An arginine sits on a helix of this anti-sigma factor antagonist from Spirochaetota, with serines, hydrophobic side chains and glutamates making up much of the site around it. The binder is an antibody Fv. All structures here are computed, and effects on binding are judged by computer rather than measured.

Target sequence: MEYHIEERKDVIIIYCQERLDINSSWSLEEEVMEKIDKNFKYFVFEFTNTQYISSSGIRVIVSTHNKLKSRGGALYLANPSDSVRVILKLVELEGILNIVDSLETALNAINEKRK

Starting antibody: VH: QVQLQESGPGLVAPSQSLSITCTVSGFSLKDYAVNWVRQPPGKGLEWLGMIDEEGNTIYNSALKSRLSISKDNSKSQVFLKMNSLHTDDTARYYCARGHFLGMDYWGQGTTVTVSS VL: DIVLTQSPASLSASVGETVTITCRASGNIWGLVAWYQQKQGKSPQLLVYYATRLKDGVPSRFSGSGSGTQYSLKINSLQPDDFGSYYCQHEDFETTFGGGTKLEIK

Predicted complex (target, then binder):
Amino acid sequence: MEYHIEERKDVIIIYCQERLDINSSWSLEEEVMEKIDKNFKYFVFEFTNTQYISSSGIRVIVSTHNKLKSRGGALYLANPSDSVRVILKLVELEGILNIVDSLETALNAINEKRK
Amino acid sequence: QVQLQESGPGLVAPSQSLSITCTVSGFSLKDYAVNWVRQPPGKGLEWLGMIDEEGNTIYNSALKSRLSISKDNSKSQVFLKMNSLHTDDTARYYCARGHFLGMDYWGQGTTVTVSS
Amino acid sequence: DIVLTQSPASLSASVGETVTITCRASGNIWGLVAWYQQKQGKSPQLLVYYATRLKDGVPSRFSGSGSGTQYSLKINSLQPDDFGSYYCQHEDFETTFGGGTKLEIK
């Protein structure tokens, strides 16, 4: 499975597919780790097309959030659908994760954090 | 009320297969993963595998060749099958509901003894 | 493959004491730790998840902490009902448990 990945300067933007299931979660984690190994520390997961996140997907999101935070970076979740927001609320993560309503908002927040 | 209950054969001969059914209530198998965990007498917990909301499975890699997990959402049942039993497979077997980063509800467990 | 090593393997304590049980991971597990209590003859019960969050209904005298490879479960002011075995657990696609800690009344 391949992700559409965009690199804007020092920010990695990963466009997530309709479902973040076990297999796509494995692939997402591999892509994230490859970029972390190349010393990227700012990521955006773009959820415009994402309607479902499995338990495995939630684990990857949390692991990525914690890994990046420990390195002085950040993960942003952009454009979550109503169904994804319900899932994040059910697992009590809305208050912990950096959730934004647009890619532009995520990029602006990263710019401010770098200053 | 979230509940899980295991039902198994009790006594099984070596080299045979083990089949255990986990019946759940108070939640839908379409919404939660279910894990299988065993505990030999006097010993710790060993994770066997899980089946997720969509029916995908992950197994303990040390046991993978002998395990099969499946489910029937309409019957609210999860099934564990383990082949080629040895006496070391004697244990109490649990099913447990997966919740974010943990197993929040467990069945009572069913004891399986593998003995001639 | 992450290995979880709990210490101590067993512990004797009196009612009213405070105890700490540790779980050391062979690599960084990023706070993805749960803790379980198992009373003799009973099923395990979830106490703490995400390293520090108490499951609903768990008394506040239980607390989880830690980061990186080192995690702890602390039990303040032990009650008679707290004696039993405790397990840490980590979940990455596969799940693994620590070896357990048996907490006995002194």

Antibody residues are marked HC (heavy chain) or LC (light chain) and numbered sequentially along each chain. Unmarked residues belong to the target. Each variant is built on, and compared with, the working design, the best so far.

## Proline in CDR-H2

What does HC Asp52Pro do? Predicted binding is far weaker. The aspartate rests against target Ile22, whereas the proline variant yields no reliable model of the complex. Proline may distort the loop, but there are no contacts to check that against.

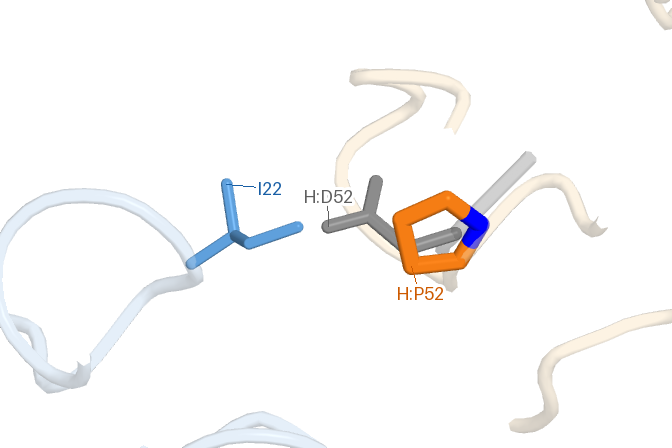
HC Asp52Pro beside Ile22, with the old side chain in gray, the new one in orange and the target in blue. Throughout, dashed lines are the polar contacts of just the one model drawn; some don't hold up in repeat predictions, and the text doesn't count them.

## Two polar replacements

How does HC Glu54Ser/Phe100Gln fare? It weakens predicted binding. HC Ser54 trades a salt bridge with Arg19 for a hydrogen bond and loses contact with Tyr52. HC Gln100 keeps target Ile58 and Val91 but gives up Val62 and Leu93. Either replacement could be responsible.

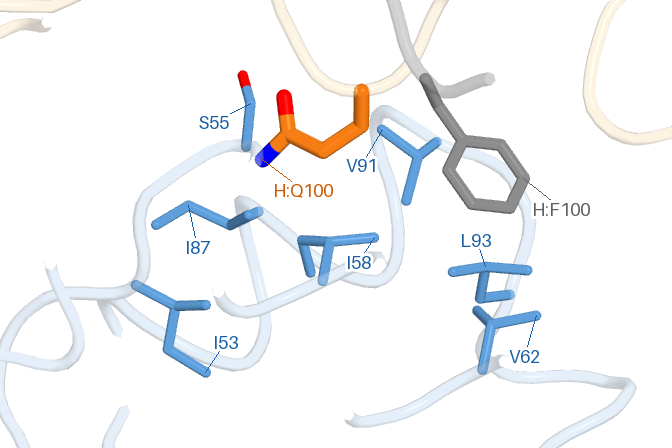
HC Phe100Gln among target residues including Ile58, Val62, Val91 and Leu93.

## A framework hydroxyl

Does LC Tyr49Phe make a difference? Predicted binding stays about the same, so tyrosine remains. Removing the hydroxyl ends a hydrogen bond to Glu92 and leaves only a glancing contact, which suggests that this bond contributes little.

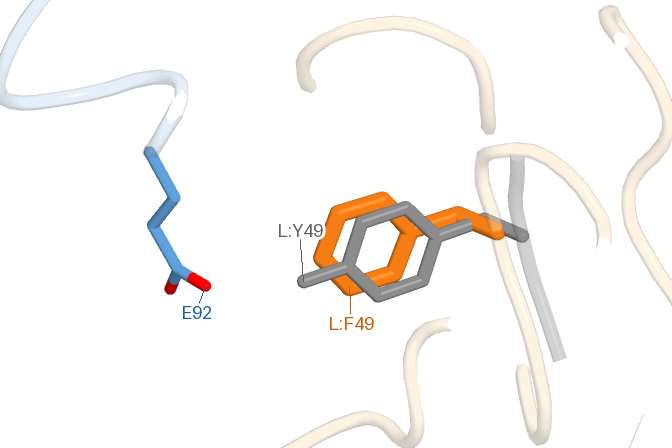
LC Tyr49Phe next to target Glu92.

## One change in each chain

What comes of HC Ile58Thr/LC Tyr50Arg? The pair makes predicted binding much weaker. The threonine only grazes Ile22, where isoleucine fits closely. The arginine gives up tyrosine's packing with Val62 and Ile96 and its hydrogen bond to Asn66, while LC Arg53 loses its bond to the Glu92 backbone. The two replacements' effects cannot be separated.

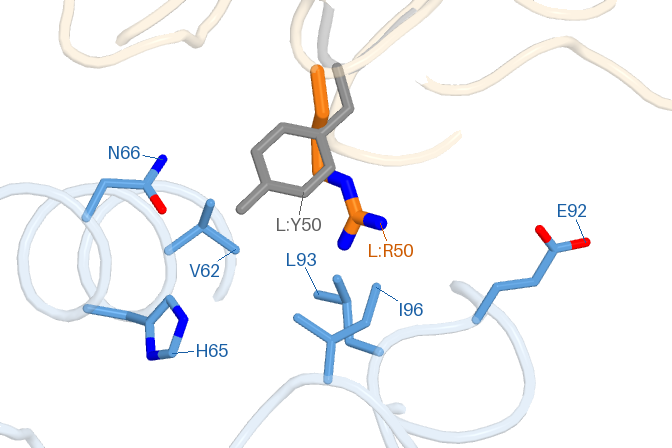
LC Tyr50Arg with target Val62, His65, Asn66, Glu92, Leu93 and Ile96.

## Leucine in CDR-H3

How about HC Phe100Leu? Predicted binding is weaker. Leucine keeps target Ile58 and Leu93 and adds Arg59, but loses Val62 and Val91. The broad aromatic ring probably covers this hydrophobic patch more fully, which would also fit the glutamine variant.

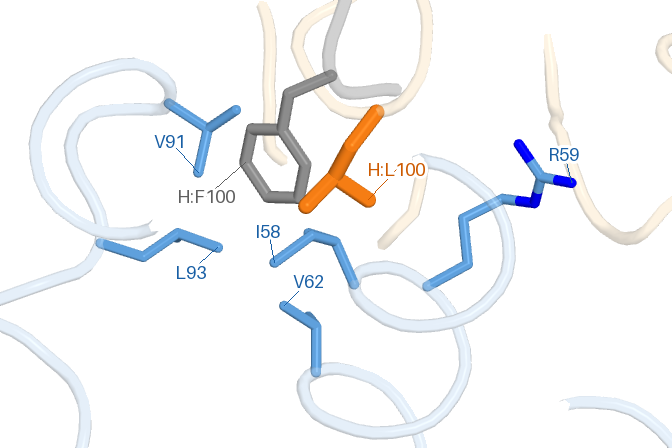
HC Phe100Leu with target Ile58, Arg59, Val62, Val91 and Leu93.

## Two acids in CDR-H2

What happens with HC Asp52His/Glu54Gln? Far weaker predicted binding follows. The original pair contacts Ile22, Tyr52 and Arg19, the last through a salt bridge. The variant cannot be placed on the target with confidence, so lost charge and added bulk are only possible explanations.

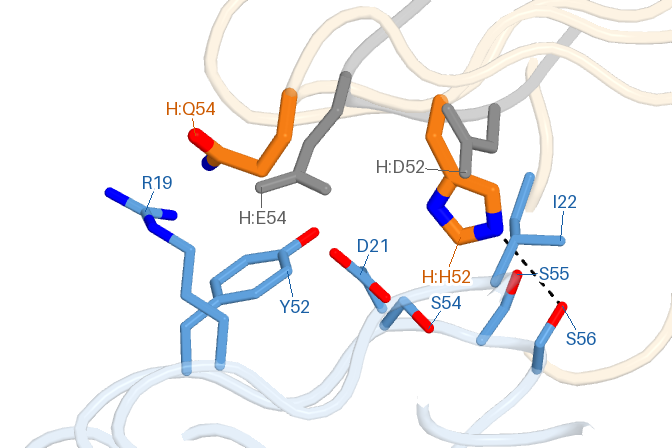
HC Asp52His/Glu54Gln near target residues including Arg19, Asp21, Ile22 and Tyr52.

## Leucine in CDR-L3

Where does LC Phe93Leu lead? Predicted binding becomes much weaker. Phenylalanine spans Ser25, Trp26, Ser56 and Val60, while leucine merely brushes Trp26. The salt bridge with Arg59 also shifts from LC Glu91 to LC Asp92. Leucine seems to surrender the ring's packing with little in return.

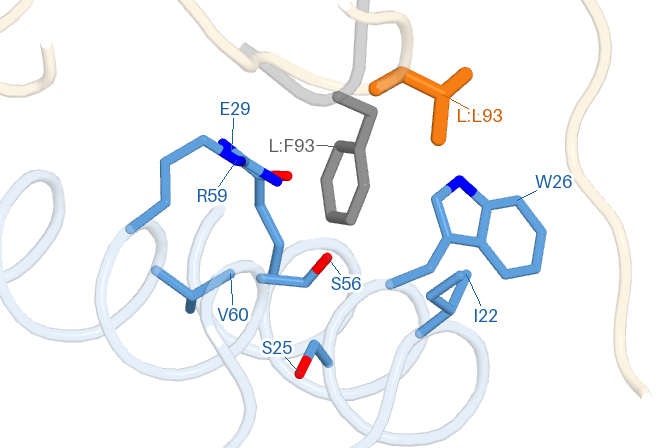
LC Phe93Leu with target residues including Ser25, Trp26, Ser56, Arg59 and Val60.

## Arginine in CDR-L3

And LC Phe93Arg, at the same position? Predicted binding is stronger, and this becomes the working design. Arginine retains only Trp26 among the ring's packing partners, but forms salt bridges with Glu29 and Glu30. HC Ile58 now meets Trp26 too. The charge pairs, which leucine cannot offer, likely outweigh both the lost packing and the nearby positive charge of Arg59.

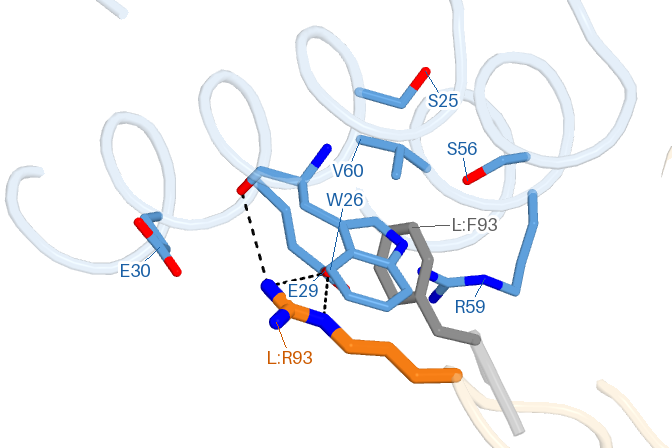
LC Phe93Arg with target residues including Trp26, Glu29, Glu30 and Arg59.

## Two larger side chains

What is the effect of HC Asp52Glu/LC Glu91Trp? It strengthens predicted binding, and both replacements carry forward. HC Asp52 by now hardly reaches Ile22. The longer glutamate lies against Ile22 and Ser54, and hydrogen bonds to the Ile22 and Ser56 backbones and the Ser54 and Ser56 side chains. LC Trp91 keeps its predecessor's contact with Arg59 and adds Ser55 and Ser56. Both plausibly fill space around the serines, though neither is tested alone.

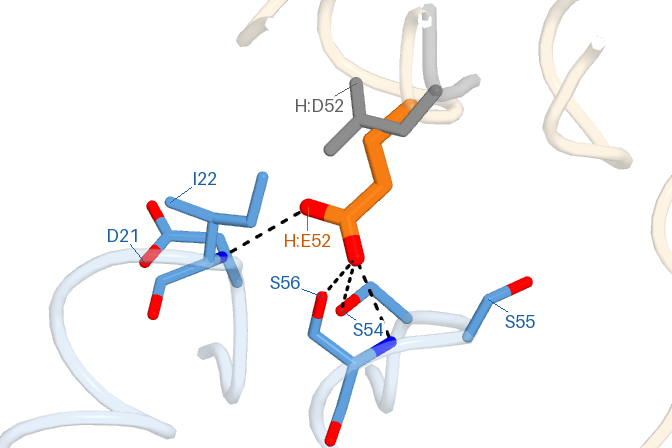
HC Asp52Glu with target Asp21, Ile22, Ser54, Ser55 and Ser56.

## Glycine in the framework

How does LC Tyr49Gly compare? Predicted binding comes out weaker. The hydrogen bond to Glu92 disappears, and both HC Glu52 and LC Trp91 lose a contact with Ser56. Since phenylalanine is tolerated here, the ring may matter more than the hydroxyl, perhaps by supporting neighboring loops.

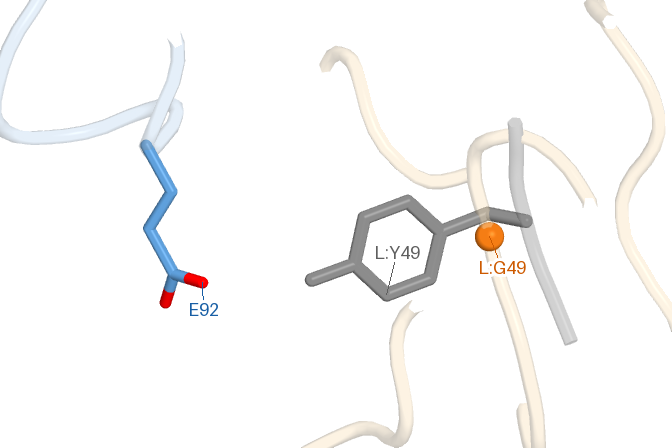
LC Tyr49Gly next to target Glu92.

## Valine in CDR-L3

What follows from LC Asp92Val? Predicted binding is far weaker. Although close to the like-charged Glu29, the aspartate forms a salt bridge with Arg59 in the working design. Valine preserves only the backbone hydrogen bond to Arg59, and LC Arg93 loses its bridge to Glu30. The acid probably helps the two arginines sit near each other.

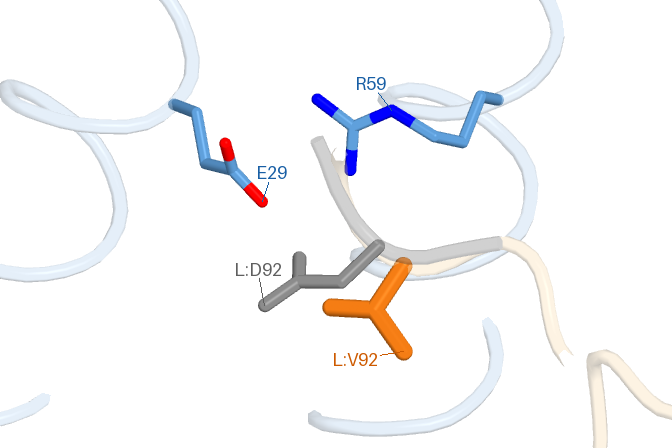
LC Asp92Val with target Glu29 and Arg59.

## Glycine in CDR-L2

Does LC Tyr50Gly shift the balance? Predicted binding is essentially unchanged, and tyrosine stays. Glycine abandons the contacts with Val62, Asn66 and Ile96, and LC Trp30 stops packing against Asn66, while HC Tyr32 picks up Leu90. The contacts do not readily explain why so much can be spared.

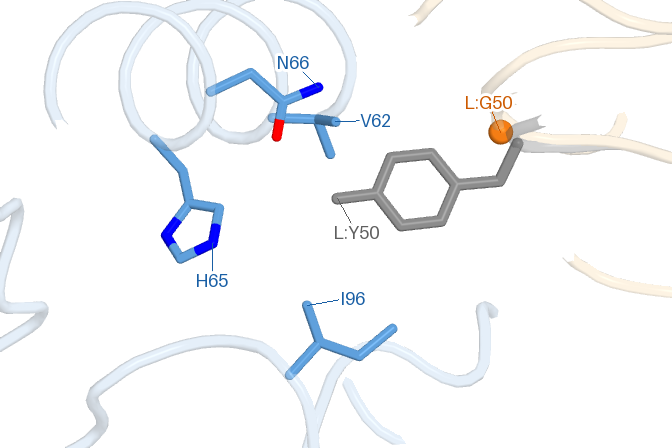
LC Tyr50Gly with target Val62, His65, Asn66 and Ile96.

## A different ring in CDR-L1

What does LC Trp30Tyr bring? It gives stronger predicted binding and joins the working design. Both residues lie against Asn66, Lys67 and Ser70 and make a backbone hydrogen bond to Asn66. The smaller ring may fit this polar helix surface more comfortably, but the contacts show no difference.

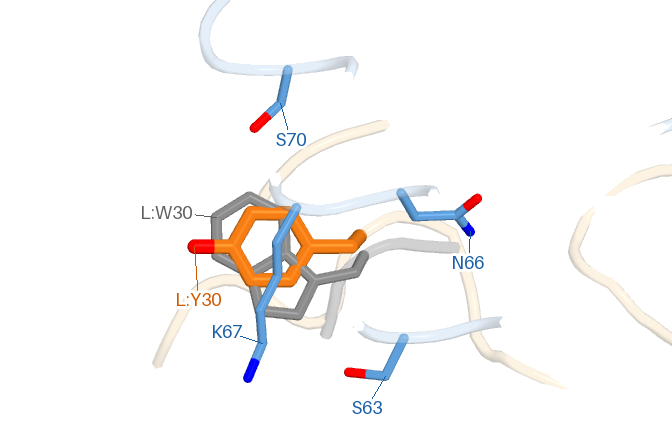
LC Trp30Tyr with target Ser63, Asn66, Lys67 and Ser70.

## Methionine in CDR-H3

How does the interface respond to HC Leu101Met? Predicted binding holds about level, so leucine is kept. Both side chains touch Arg59 and Val62. New contacts from HC Tyr32 to Leu90 and from HC Phe100 to Glu92 bring no clear benefit.

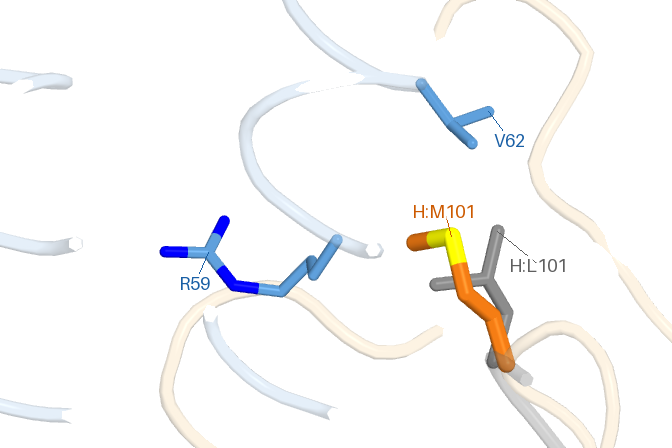
HC Leu101Met with target Arg59 and Val62.

## An acid in CDR-L1

What about LC Tyr30Glu? This replacement leaves predicted binding weaker. Glutamate gains a salt bridge with Lys67 but loses Ser70, and HC Glu52 drops its bond to the Ser56 backbone. A charge pair here apparently does not make up for the ring.

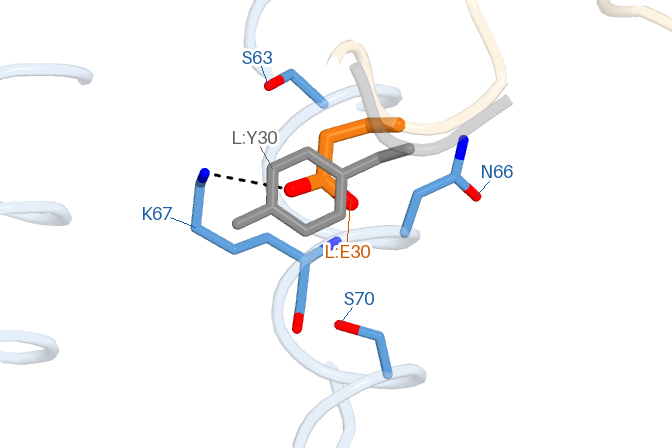
LC Tyr30Glu with target Ser63, Asn66, Lys67 and Ser70.

## Tyrosine in CDR-H1

Does HC Lys30Tyr matter? Predicted binding scarcely moves, and lysine remains. Either side chain only skims target Tyr52, so the position is probably too peripheral to count for much.

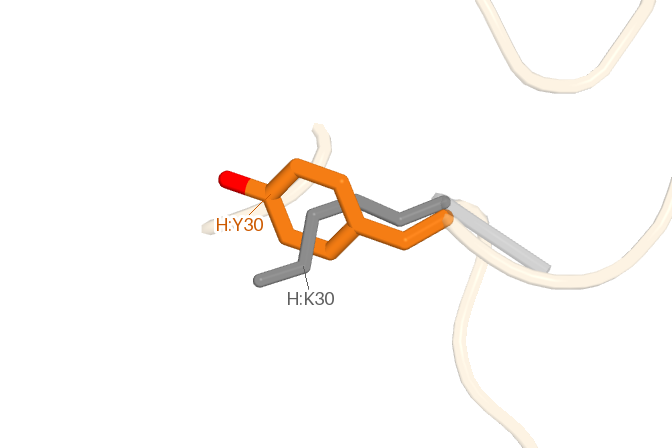
HC Lys30Tyr, with no target residue close enough to be drawn.

## Phenylalanine in CDR-H3

How does HC Leu101Phe turn out? Predicted binding is weaker. The ring meets Arg59 and Val62 just as leucine and methionine do, so the contacts leave the result unexplained. A rigid, bulky side chain may fit less easily.

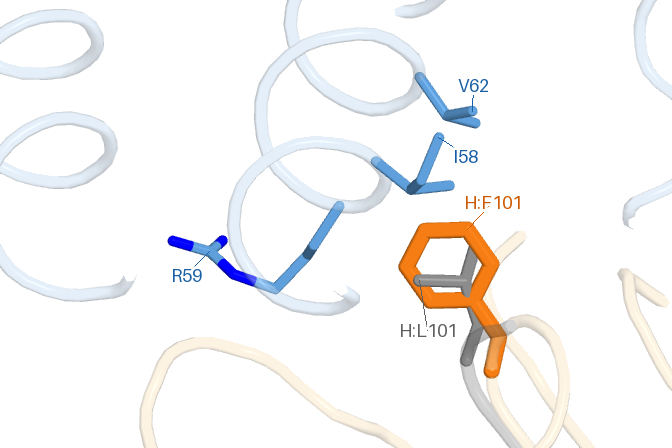
HC Leu101Phe with target Ile58, Arg59 and Val62.

## What the target wants

The best design combines HC Asp52Glu with LC Trp30Tyr/Glu91Trp/Phe93Arg. Its predicted binding is far stronger than that of the starting antibody, and its interface is modeled with confidence.

Final antibody: VH: QVQLQESGPGLVAPSQSLSITCTVSGFSLKDYAVNWVRQPPGKGLEWLGMIEEEGNTIYNSALKSRLSISKDNSKSQVFLKMNSLHTDDTARYYCARGHFLGMDYWGQGTTVTVSS VL: DIVLTQSPASLSASVGETVTITCRASGNIYGLVAWYQQKQGKSPQLLVYYATRLKDGVPSRFSGSGSGTQYSLKINSLQPDDFGSYYCQHWDRETTFGGGTKLEIK

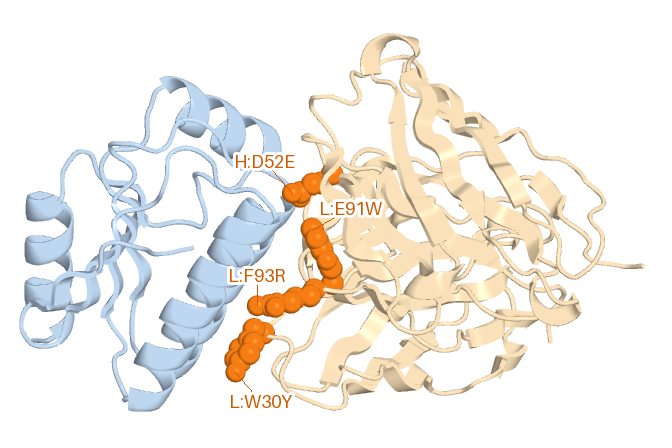
The final complex, with the target in pale blue, the antibody in pale orange and the side chains from HC Asp52Glu and LC Trp30Tyr/Glu91Trp/Phe93Arg as orange spheres.

The predictions favor complementary charges in CDR-L3: LC Asp92 facing target Arg59, and LC Arg93 reaching Glu29 and Glu30 while resting on Trp26. Around target Ser54 to Ser56, they favor the combination of a long hydrogen bond acceptor, HC Glu52, and a broad ring, LC Trp91.

Elsewhere, they prefer tyrosine at LC 30, an aromatic ring at LC 49, phenylalanine at HC 100, and leucine or methionine at HC 101. They argue against proline at HC 52, valine at LC 92, leucine at LC 93 or HC 100, glycine at LC 49, glutamate at LC 30 and phenylalanine at HC 101.